The target is a DUF4760 domain-containing protein from Paracoccus gahaiensis, and the sequence used here may represent just one domain of it. Its binding site is a mostly helical surface with an adjoining loop, where exposed aromatic side chains lie among charged ones. The binder is a 63-residue miniprotein with two helices. All structures and outcomes described here come from computation, and none from an experiment.

Target sequence: MVALLIATVIYRWQKEIDRETALQIEFRRLCAEYIKAAKTAFFEQPFIGEESEVEKAKTFLSISTAEQHSYITRDQLFLIAPDHILELIRAHDNAFRHWKMAFSKEFESASDRRQQVRKFTSDLRNAELSMLEGMRSYQSLGRLSPSFWQRVKNGLYKR

Starting binder sequence: MDPEFRRIRARLQRAVDRARRLYEEAEARGADNVEDLYEDYLDYVNLLDQHDEFSREYEELAA

Backbone model:
């Protein structure tokens, strides 16, 4: 489900490049870079179980490096994106911060750690889905000209 | 494939393999946490699947 939403957002952006202003091309590029940075950091999550202190440090550095790249991309998005998209990005960023913090906490038991990590992973996934749907809807509804929809009805359906 | 996606995938595969081993060892000894370890294993399998779907779709976009 999440991968399909990501693919739809990215694919739609590519198909619209031919008809878009330089600003819209830059906006979509920044969204794609933010998504890539955020997913990279998510996939770098610490393993539950035994890891050496060296491996833990490498994992934390990898997550922090990807997180830093997402901050750069987010700050550039703050300059050009609509407010409702920025609110979704902020919500995702907050959920990601809580998710990352779950791996840094000391827990009373392994069961408690699993429960907390799963909760924050669920919250992050929900914020991600909301953000991706907002980006897709903005692309589909707010930025397509009336002549685009007329060409879709006249050209694509005749074929 | 993006070298970073390849590196992350290799790490995720090791996480899946480790989670499977921990589950199988706990099952063999009848540990109380067997079901939790099995759910961890499934979470890592799902995570690897999510990574593969994301990286494929992202790289198709870049091509």
């Amino acid at each position: 489900m999440v991968a399909l939403l990501i693919a739809t957002v990215i694919y739609r952006w590519q198909k619209e490049i031919d008809r878009e202003t330089a600003l819209q091309i830059e906006f979509r590029r920044l969204c794609a870079e933010y998504i890539k940075a955020a997913k990279t950091a998510f996939f770098e999550q610490p393993f539950i179980g035994e890891e050496s202190e060296v491996e833990k440090a490498k994992t934390f550095l990898s997550i922090s490096t990807a997180e830093q790249h997402s901050y750069i991309t987010r700050d550039q998005l703050f300059l050009i994106a609509p407010d409702h998209i920025l609110e979704l990005i902020r919500a995702h960023d907050n959920a990601f911060r809580h998710w990352k913090m779950a791996f840094s906490k000391e827990f009373e038991s392994a069961s408690d750690r699993r429960q907390q990590v799963r909760k924050f992973t669920s919250d992050l996934r929900n914020a991600e889905l909301s953000m991706l749907e907002g980006m897709r809807s903005y692309q589909s509804l707010g930025r397509l000209s009336p002549s685009f929809w007329q060409r879709v009805k006249n050209g694509l359906y005749k074929r | 494939m993006d070298p970073e996606f390849r590196r992350i995938r290799a790490r995720l595969q090791r996480a899946v393999d480790r989670a499977r081993r921990l589950y199988e060892e706990a099952e063999a000894r009848g540990a109380d946490n067997v079901e939790d370890l099995y759910e961890d294993y499934l979470d890592y399998v799902n995570l690897l699947d999510q990574h593969d779907e994301f990286s494929r779709e992202y790289e198709e976009l870049a091509a």

In the starting model, the binder's first helix brings Ile8 against the target's Phe43 and Glu44, while its Arg7 and Arg11 form salt bridges with that glutamate. The second helix sets Leu47, Gln50, His51 and Phe54 around the target's Phe43, and turns Glu39, Asp40 and Asp43 toward the target's Arg114 and Arg118. Each round makes one mutation in the best design so far and is judged against that design.

The first round puts leucine in place of Glu39, on the binder's second helix, and predicted binding is essentially unchanged. The glutamate forms a salt bridge with the target's Arg118, which the leucine only grazes. The binder's Asp40 and Asp43 also pair with that arginine, which may make one acid dispensable. The starting design stays.

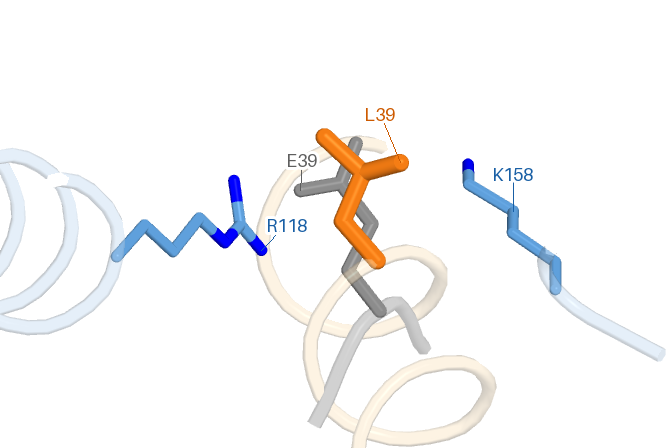
Leucine in place of Glu39 near the target's Arg118, with the old side chain in gray, the new one in orange and target residues in blue. Each close-up shows one of several predicted models, with close polar atoms joined by dashes; a bond that most other predictions lack is treated as absent in the text.

Arginine in place of Glu4, early in the first helix, brings a predicted loss and is dropped. The glutamate hardly reaches the target's Thr40, whereas the arginine rests against it and forms a salt bridge with the target's Glu44. Elsewhere, the binder's Phe54 loses touch with the target's Lys36. The local contacts look favorable and do not explain the loss.

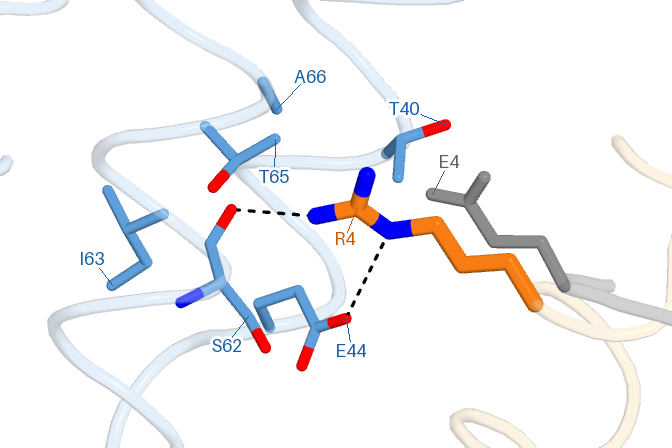
Arginine in place of Glu4, with the target's Thr40, Glu44 and Ser62.

With lysine in place of Arg11, in the first helix, the design scores about the same and is not kept. The arginine hydrogen-bonds to the target's Thr59 and the backbone of Glu44 and Gln45, pairs with Glu44 and Glu51, and lies against Phe47. Lysine retains only the backbone bond and salt bridge to Glu44. A long, positive side chain anchored there seems to be enough, perhaps helped by small new contacts elsewhere along the helix.

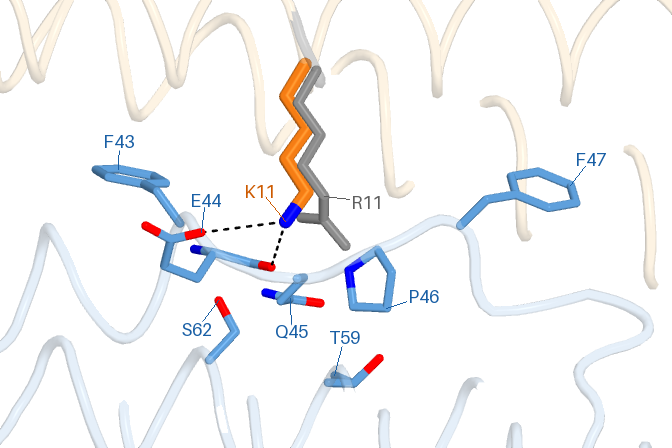
Lysine in place of Arg11, with the target's Glu44, Gln45, Phe47 and Thr59.

Glutamate in place of Gln50, on the second helix, is predicted to bind more tightly. Both side chains lie against the target's Phe43, but glutamate adds a salt bridge to the target's Arg125. The two are nearly identical in shape, so the gain probably comes from placing a complementary charge without disturbing the fit. This becomes the best design so far.

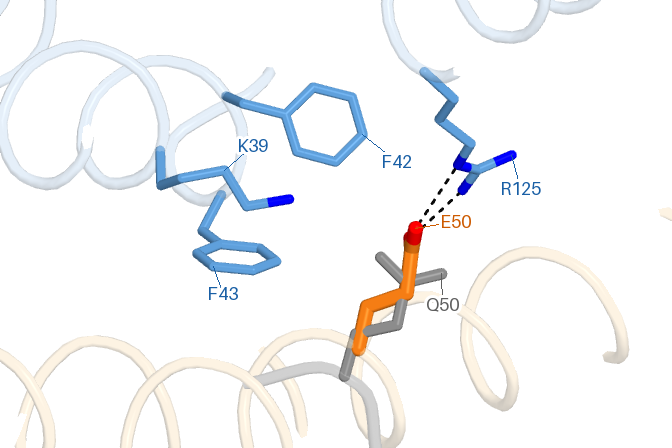
Glutamate in place of Gln50, with the target's Phe43 and Arg125.

The next round tries leucine in place of Ile8, on the first helix, with no appreciable predicted change. Leucine preserves the isoleucine's contacts with the target's Phe43 and Glu44 and also reaches Thr40. Either branching pattern appears to supply enough hydrocarbon to cover this spot, and Ile8 is retained.

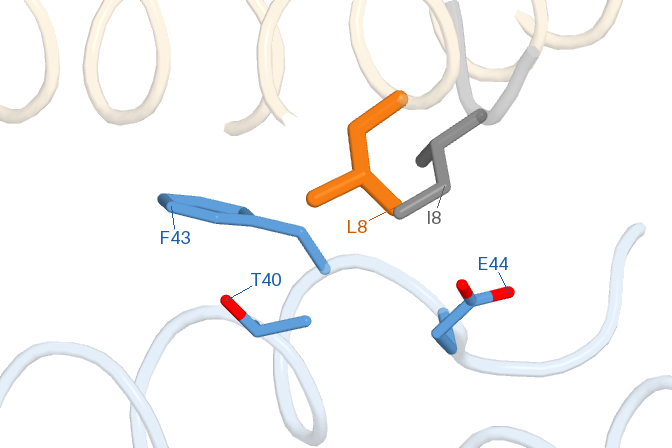
Leucine in place of Ile8, with the target's Thr40, Phe43 and Glu44.

Glutamine in place of Leu47, midway along the second helix, produces a large predicted loss. The leucine nestles against the target's Phe42, Phe43 and Gln45. Glutamine stays with Gln45 and hydrogen-bonds to it, but gives up both aromatic rings. The target's Phe47 also changes partners, leaving the binder's Arg11, Leu12 and Ala15 for Ala19 and Leu22. A polar amide is likely a poor filling for this hydrophobic site, even with a hydrogen bond to offer, and the leucine stays.

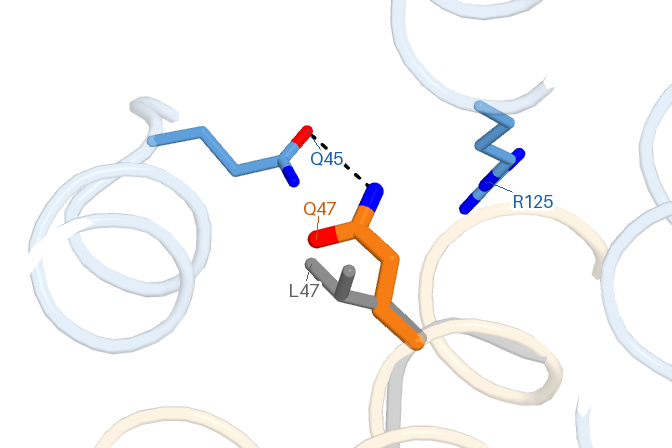
Glutamine in place of Leu47, with the target's Gln45 and Arg125 and the old binder overlaid on the new pose.

Methionine in place of the newly adopted Glu50 is far inferior by the score and is discarded. It touches more of the target, adding Phe42 and Thr121 to Phe43 and Arg125, but it cannot form the salt bridge with Arg125. The binder also settles differently, and its Arg11 loses the hydrogen bond to the backbone of the target's Glu44. Together with the earlier glutamine, this suggests that position 50 benefits more from negative charge than from added nonpolar contact.

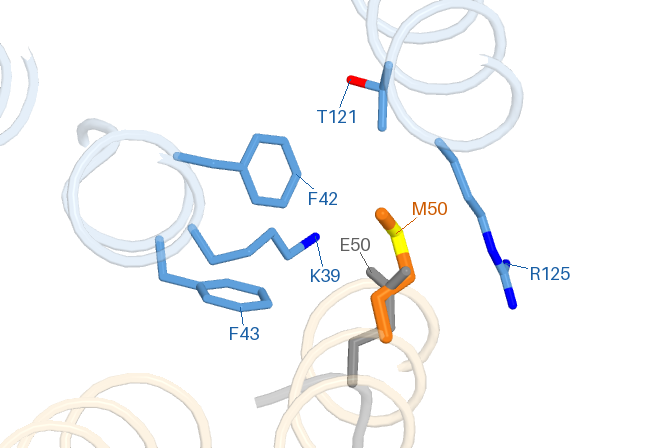
Methionine in place of Glu50, with the target's Phe42, Phe43, Thr121 and Arg125.

Methionine in place of Leu12, on the first helix, leaves the prediction about level. Leucine touches the target's Phe47, and the longer, more flexible methionine spans both Phe47 and Phe43. Either hydrophobic side chain seems to suit this aromatic neighborhood, but the extra reach earns nothing and is not carried forward.

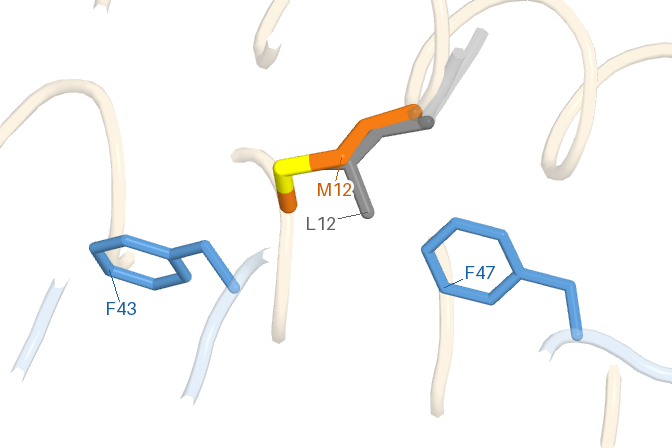
Methionine in place of Leu12, with the target's Phe43 and Phe47.

A design with glutamine in place of Phe54, on the second helix, is predicted to bind more weakly. The phenyl ring covers the target's Ile35, Lys36, Lys39 and Phe43. Glutamine keeps only the last two, adding a hydrogen bond to Lys39. The binder moves, and its Asp40 loses its contacts with the target's Arg114 and Arg118. Lysines have long hydrocarbon stems, and a broad ring probably fits across them better than a small amide does. Phe54 is kept.

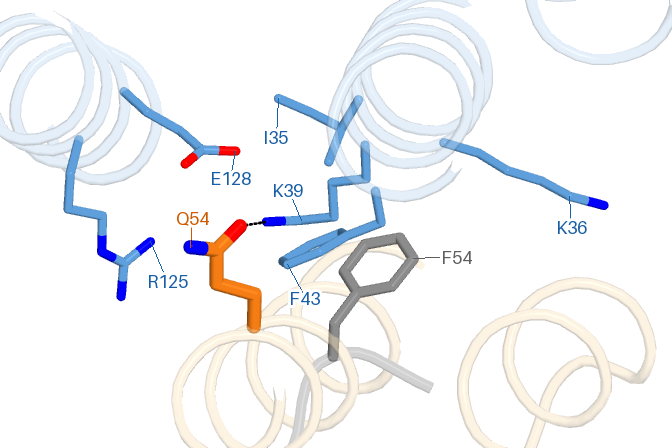
Glutamine in place of Phe54, with the target's Ile35, Lys36, Lys39 and Phe43.

Aspartate in place of Glu24, toward the end of the first helix, makes no real difference to the score. Neither residue has a consistent contact with the target, and the mutation preserves the charge while shortening the side chain by one carbon. The best design so far stands.

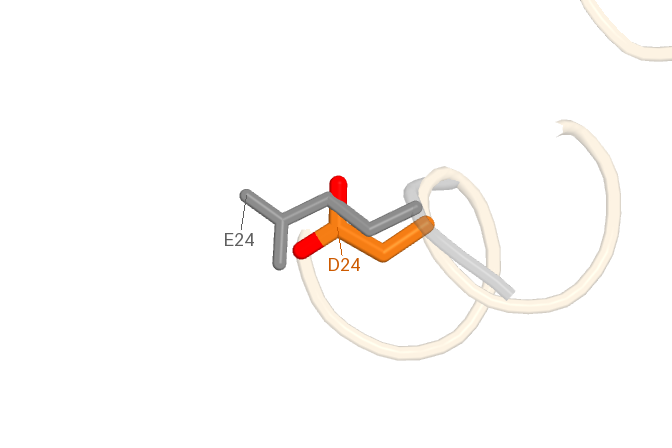
Aspartate in place of Glu24, with no target residue near enough to show.

Aspartate in place of Tyr44, on the second helix, gives neither a predicted gain nor a loss. The tyrosine leans on the target's Phe47 and hydrogen-bonds to the backbone of Ile48. Aspartate still touches Phe47 but lacks the hydrogen bond, while the binder's Leu47 gains contact with that same ring. Tyrosine remains, though it evidently contributes less than its size suggests.

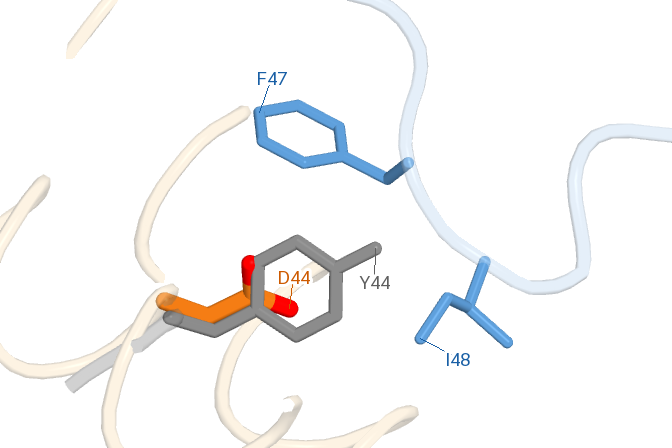
Aspartate in place of Tyr44, with the target's Phe47 and Ile48.

When the first helix carries lysine in place of Arg7, predicted binding holds steady. The arginine forms a salt bridge with the target's Glu44, while the lysine finds no lasting partner. This bridge may be redundant, since the binder's Arg11 engages the same glutamate. The mutation is not adopted.

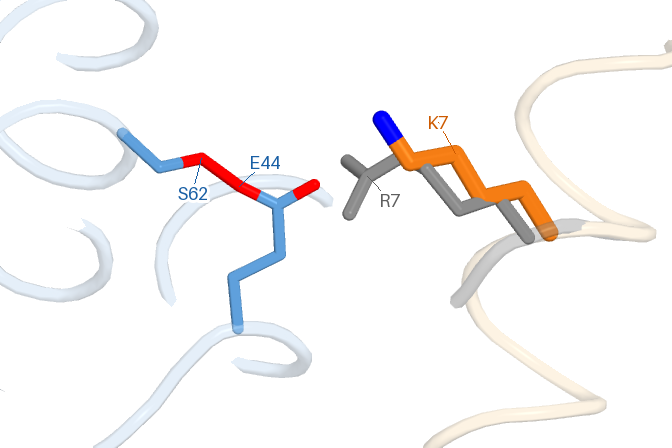
Lysine in place of Arg7, with the target's Glu44 and Ser62.

Methionine in place of Tyr44 is on a par with the best design so far and is set aside. The tyrosine's contacts with the target's Phe47 and Ile48 both disappear, with nothing stable replacing them. The binder repositions, so that the target's Phe47 meets the binder's Arg18 instead of Arg11 and Leu12. With an acid and a nonpolar chain both tolerated, position 44 appears to be permissive.

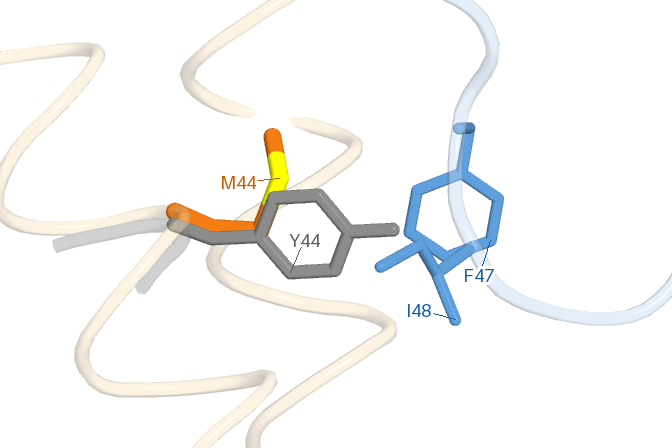
Methionine in place of Tyr44, with the target's Phe47 and Ile48.

Phenylalanine in place of Arg11 is predicted to bind much more weakly and is rejected. The arginine donates hydrogen bonds to the backbone of the target's Glu44 and Gln45 and lies along Phe47, whereas the new ring merely brushes Phe43. The binder's placement changes, and its Ile8, Leu12 and Phe54 each lose a contact. Unlike lysine, phenylalanine has no donor for a backbone carbonyl, which plausibly leaves the first helix without its anchor.

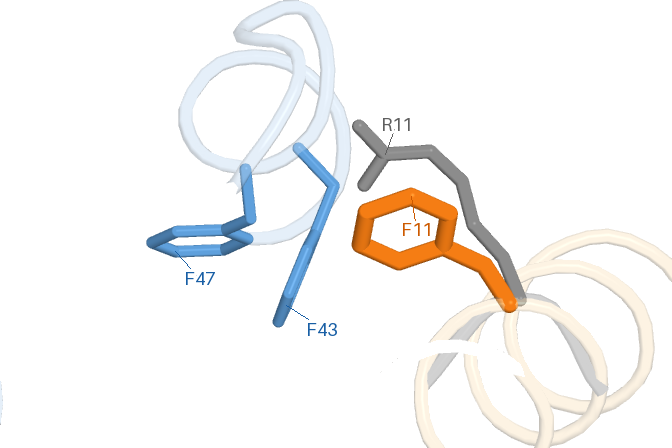
Phenylalanine in place of Arg11, with the target's Phe43 and Phe47 and the old binder overlaid on the new pose.

Threonine in place of Ile8 results in a predicted loss, so isoleucine stays. Threonine still touches the target's Phe43, but exchanges the isoleucine's close packing against Glu44 for a hydrogen bond. Since leucine is tolerated here, the likely shortcoming is that a smaller, more polar side chain covers less of the target's nonpolar surface.

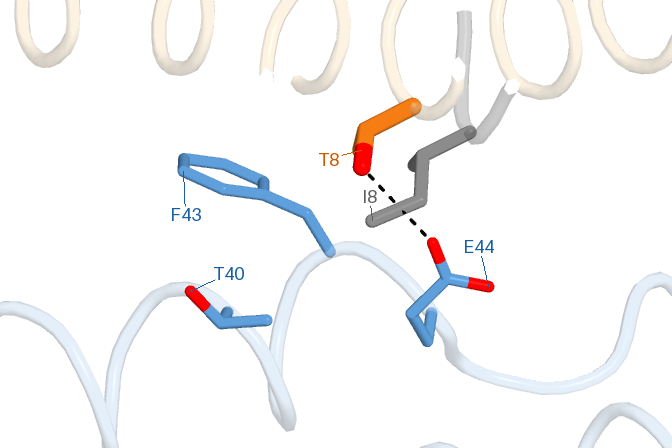
Threonine in place of Ile8, with the target's Thr40, Phe43 and Glu44.

Arginine in place of Glu27, at the far end of the first helix, is superior by the score and becomes the best design so far. Neither side chain makes a persistent contact with the target. Elsewhere, the binder's Arg11 comes to rest against the target's Thr59, and its Leu47 against the target's Phe47. The charge reversal might act through long-range electrostatics or the binder's own conformation, but no direct contact accounts for the gain.

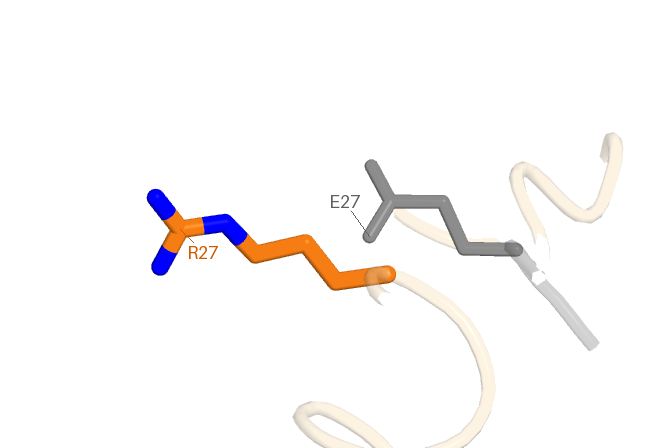
Arginine in place of Glu27, with no target residue near enough to show.

Leucine in place of Arg11 is inferior by the score and is not retained. In the design that carries Arg27, Arg11 hydrogen-bonds to the backbone of the target's Glu44 and Gln45, forms salt bridges with the target's Glu44, Glu50 and Glu55, and touches Phe47 and Thr59. Leucine makes only glancing contact with Glu44. The binder shifts, and its Leu12 and Ala15 part from the target's Phe47. Lysine, phenylalanine and leucine together suggest that this acidic niche calls for a positively charged hydrogen-bond donor.

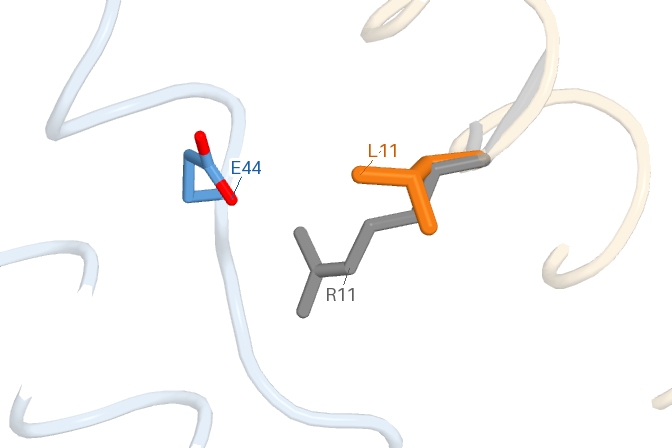
Leucine in place of Arg11, with the target's Glu44.

Tyrosine in place of Asn46, on the second helix, has little effect on predicted binding. The asparagine scarcely meets the target's Arg125, while the tyrosine lies against it. Aromatic rings often associate favorably with arginine, but this added contact brings no clear benefit, and Asn46 is kept.

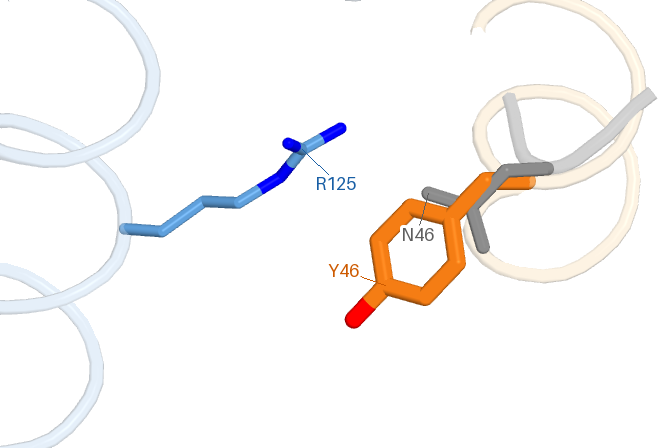
Tyrosine in place of Asn46, with the target's Arg125.

Valine in place of Leu61, near the binder's C-terminus, leaves the score about where it was. Neither side chain holds a regular contact with the target, so shortening it has little to disturb at the interface. Leucine remains.

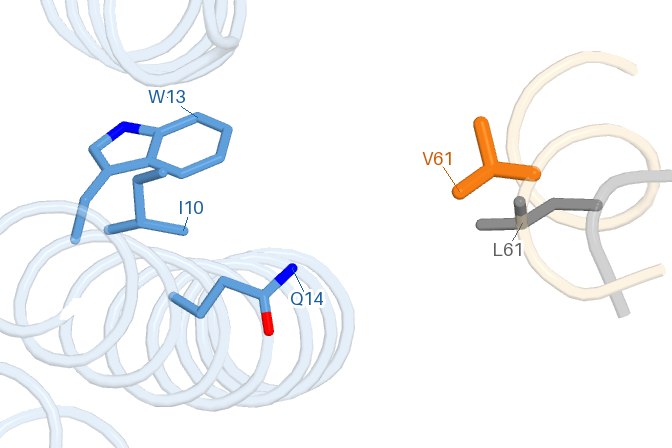
Valine in place of Leu61, with the target's Ile10, Trp13 and Gln14.

The best design overall carries two mutations, glutamate in place of Gln50 and arginine in place of Glu27. It is predicted to bind more tightly than the starting design, and its interface is modelled with confidence.

Final binder sequence: MDPEFRRIRARLQRAVDRARRLYEEARARGADNVEDLYEDYLDYVNLLDEHDEFSREYEELAA

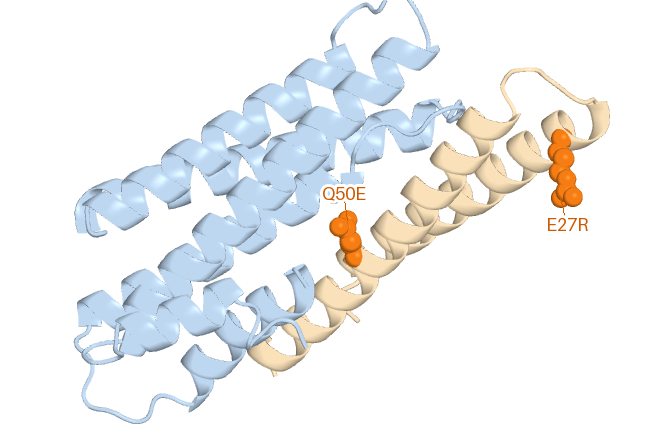
The final complex, with the target in pale blue, the binder in pale orange and the side chains that differ from the start as orange spheres.

For this target, the predictions favor hydrophobic side chains around its Phe43: isoleucine or leucine at binder position 8, leucine at 47 to reach the target's Phe42 as well, and phenylalanine at 54 to extend across its Ile35, Lys36 and Lys39. They also favor two well-placed charges. Arginine or lysine at binder position 11 engages the side chain and backbone of the target's Glu44, and glutamate at 50 pairs with the target's Arg125. Arginine at binder position 27 is preferred to glutamate, for reasons that remain uncertain. Binder positions 7, 12, 24, 39, 44, 46 and 61 accept the substitutions tried, each taken singly.

The predictions argue against polar replacements at binder positions 8, 47 and 54, even ones that gain a hydrogen bond, against nonpolar replacements at 11 and 50, and against arginine at 4. In these models, matching each side chain to the chemistry of its patch of target matters more than adding contacts.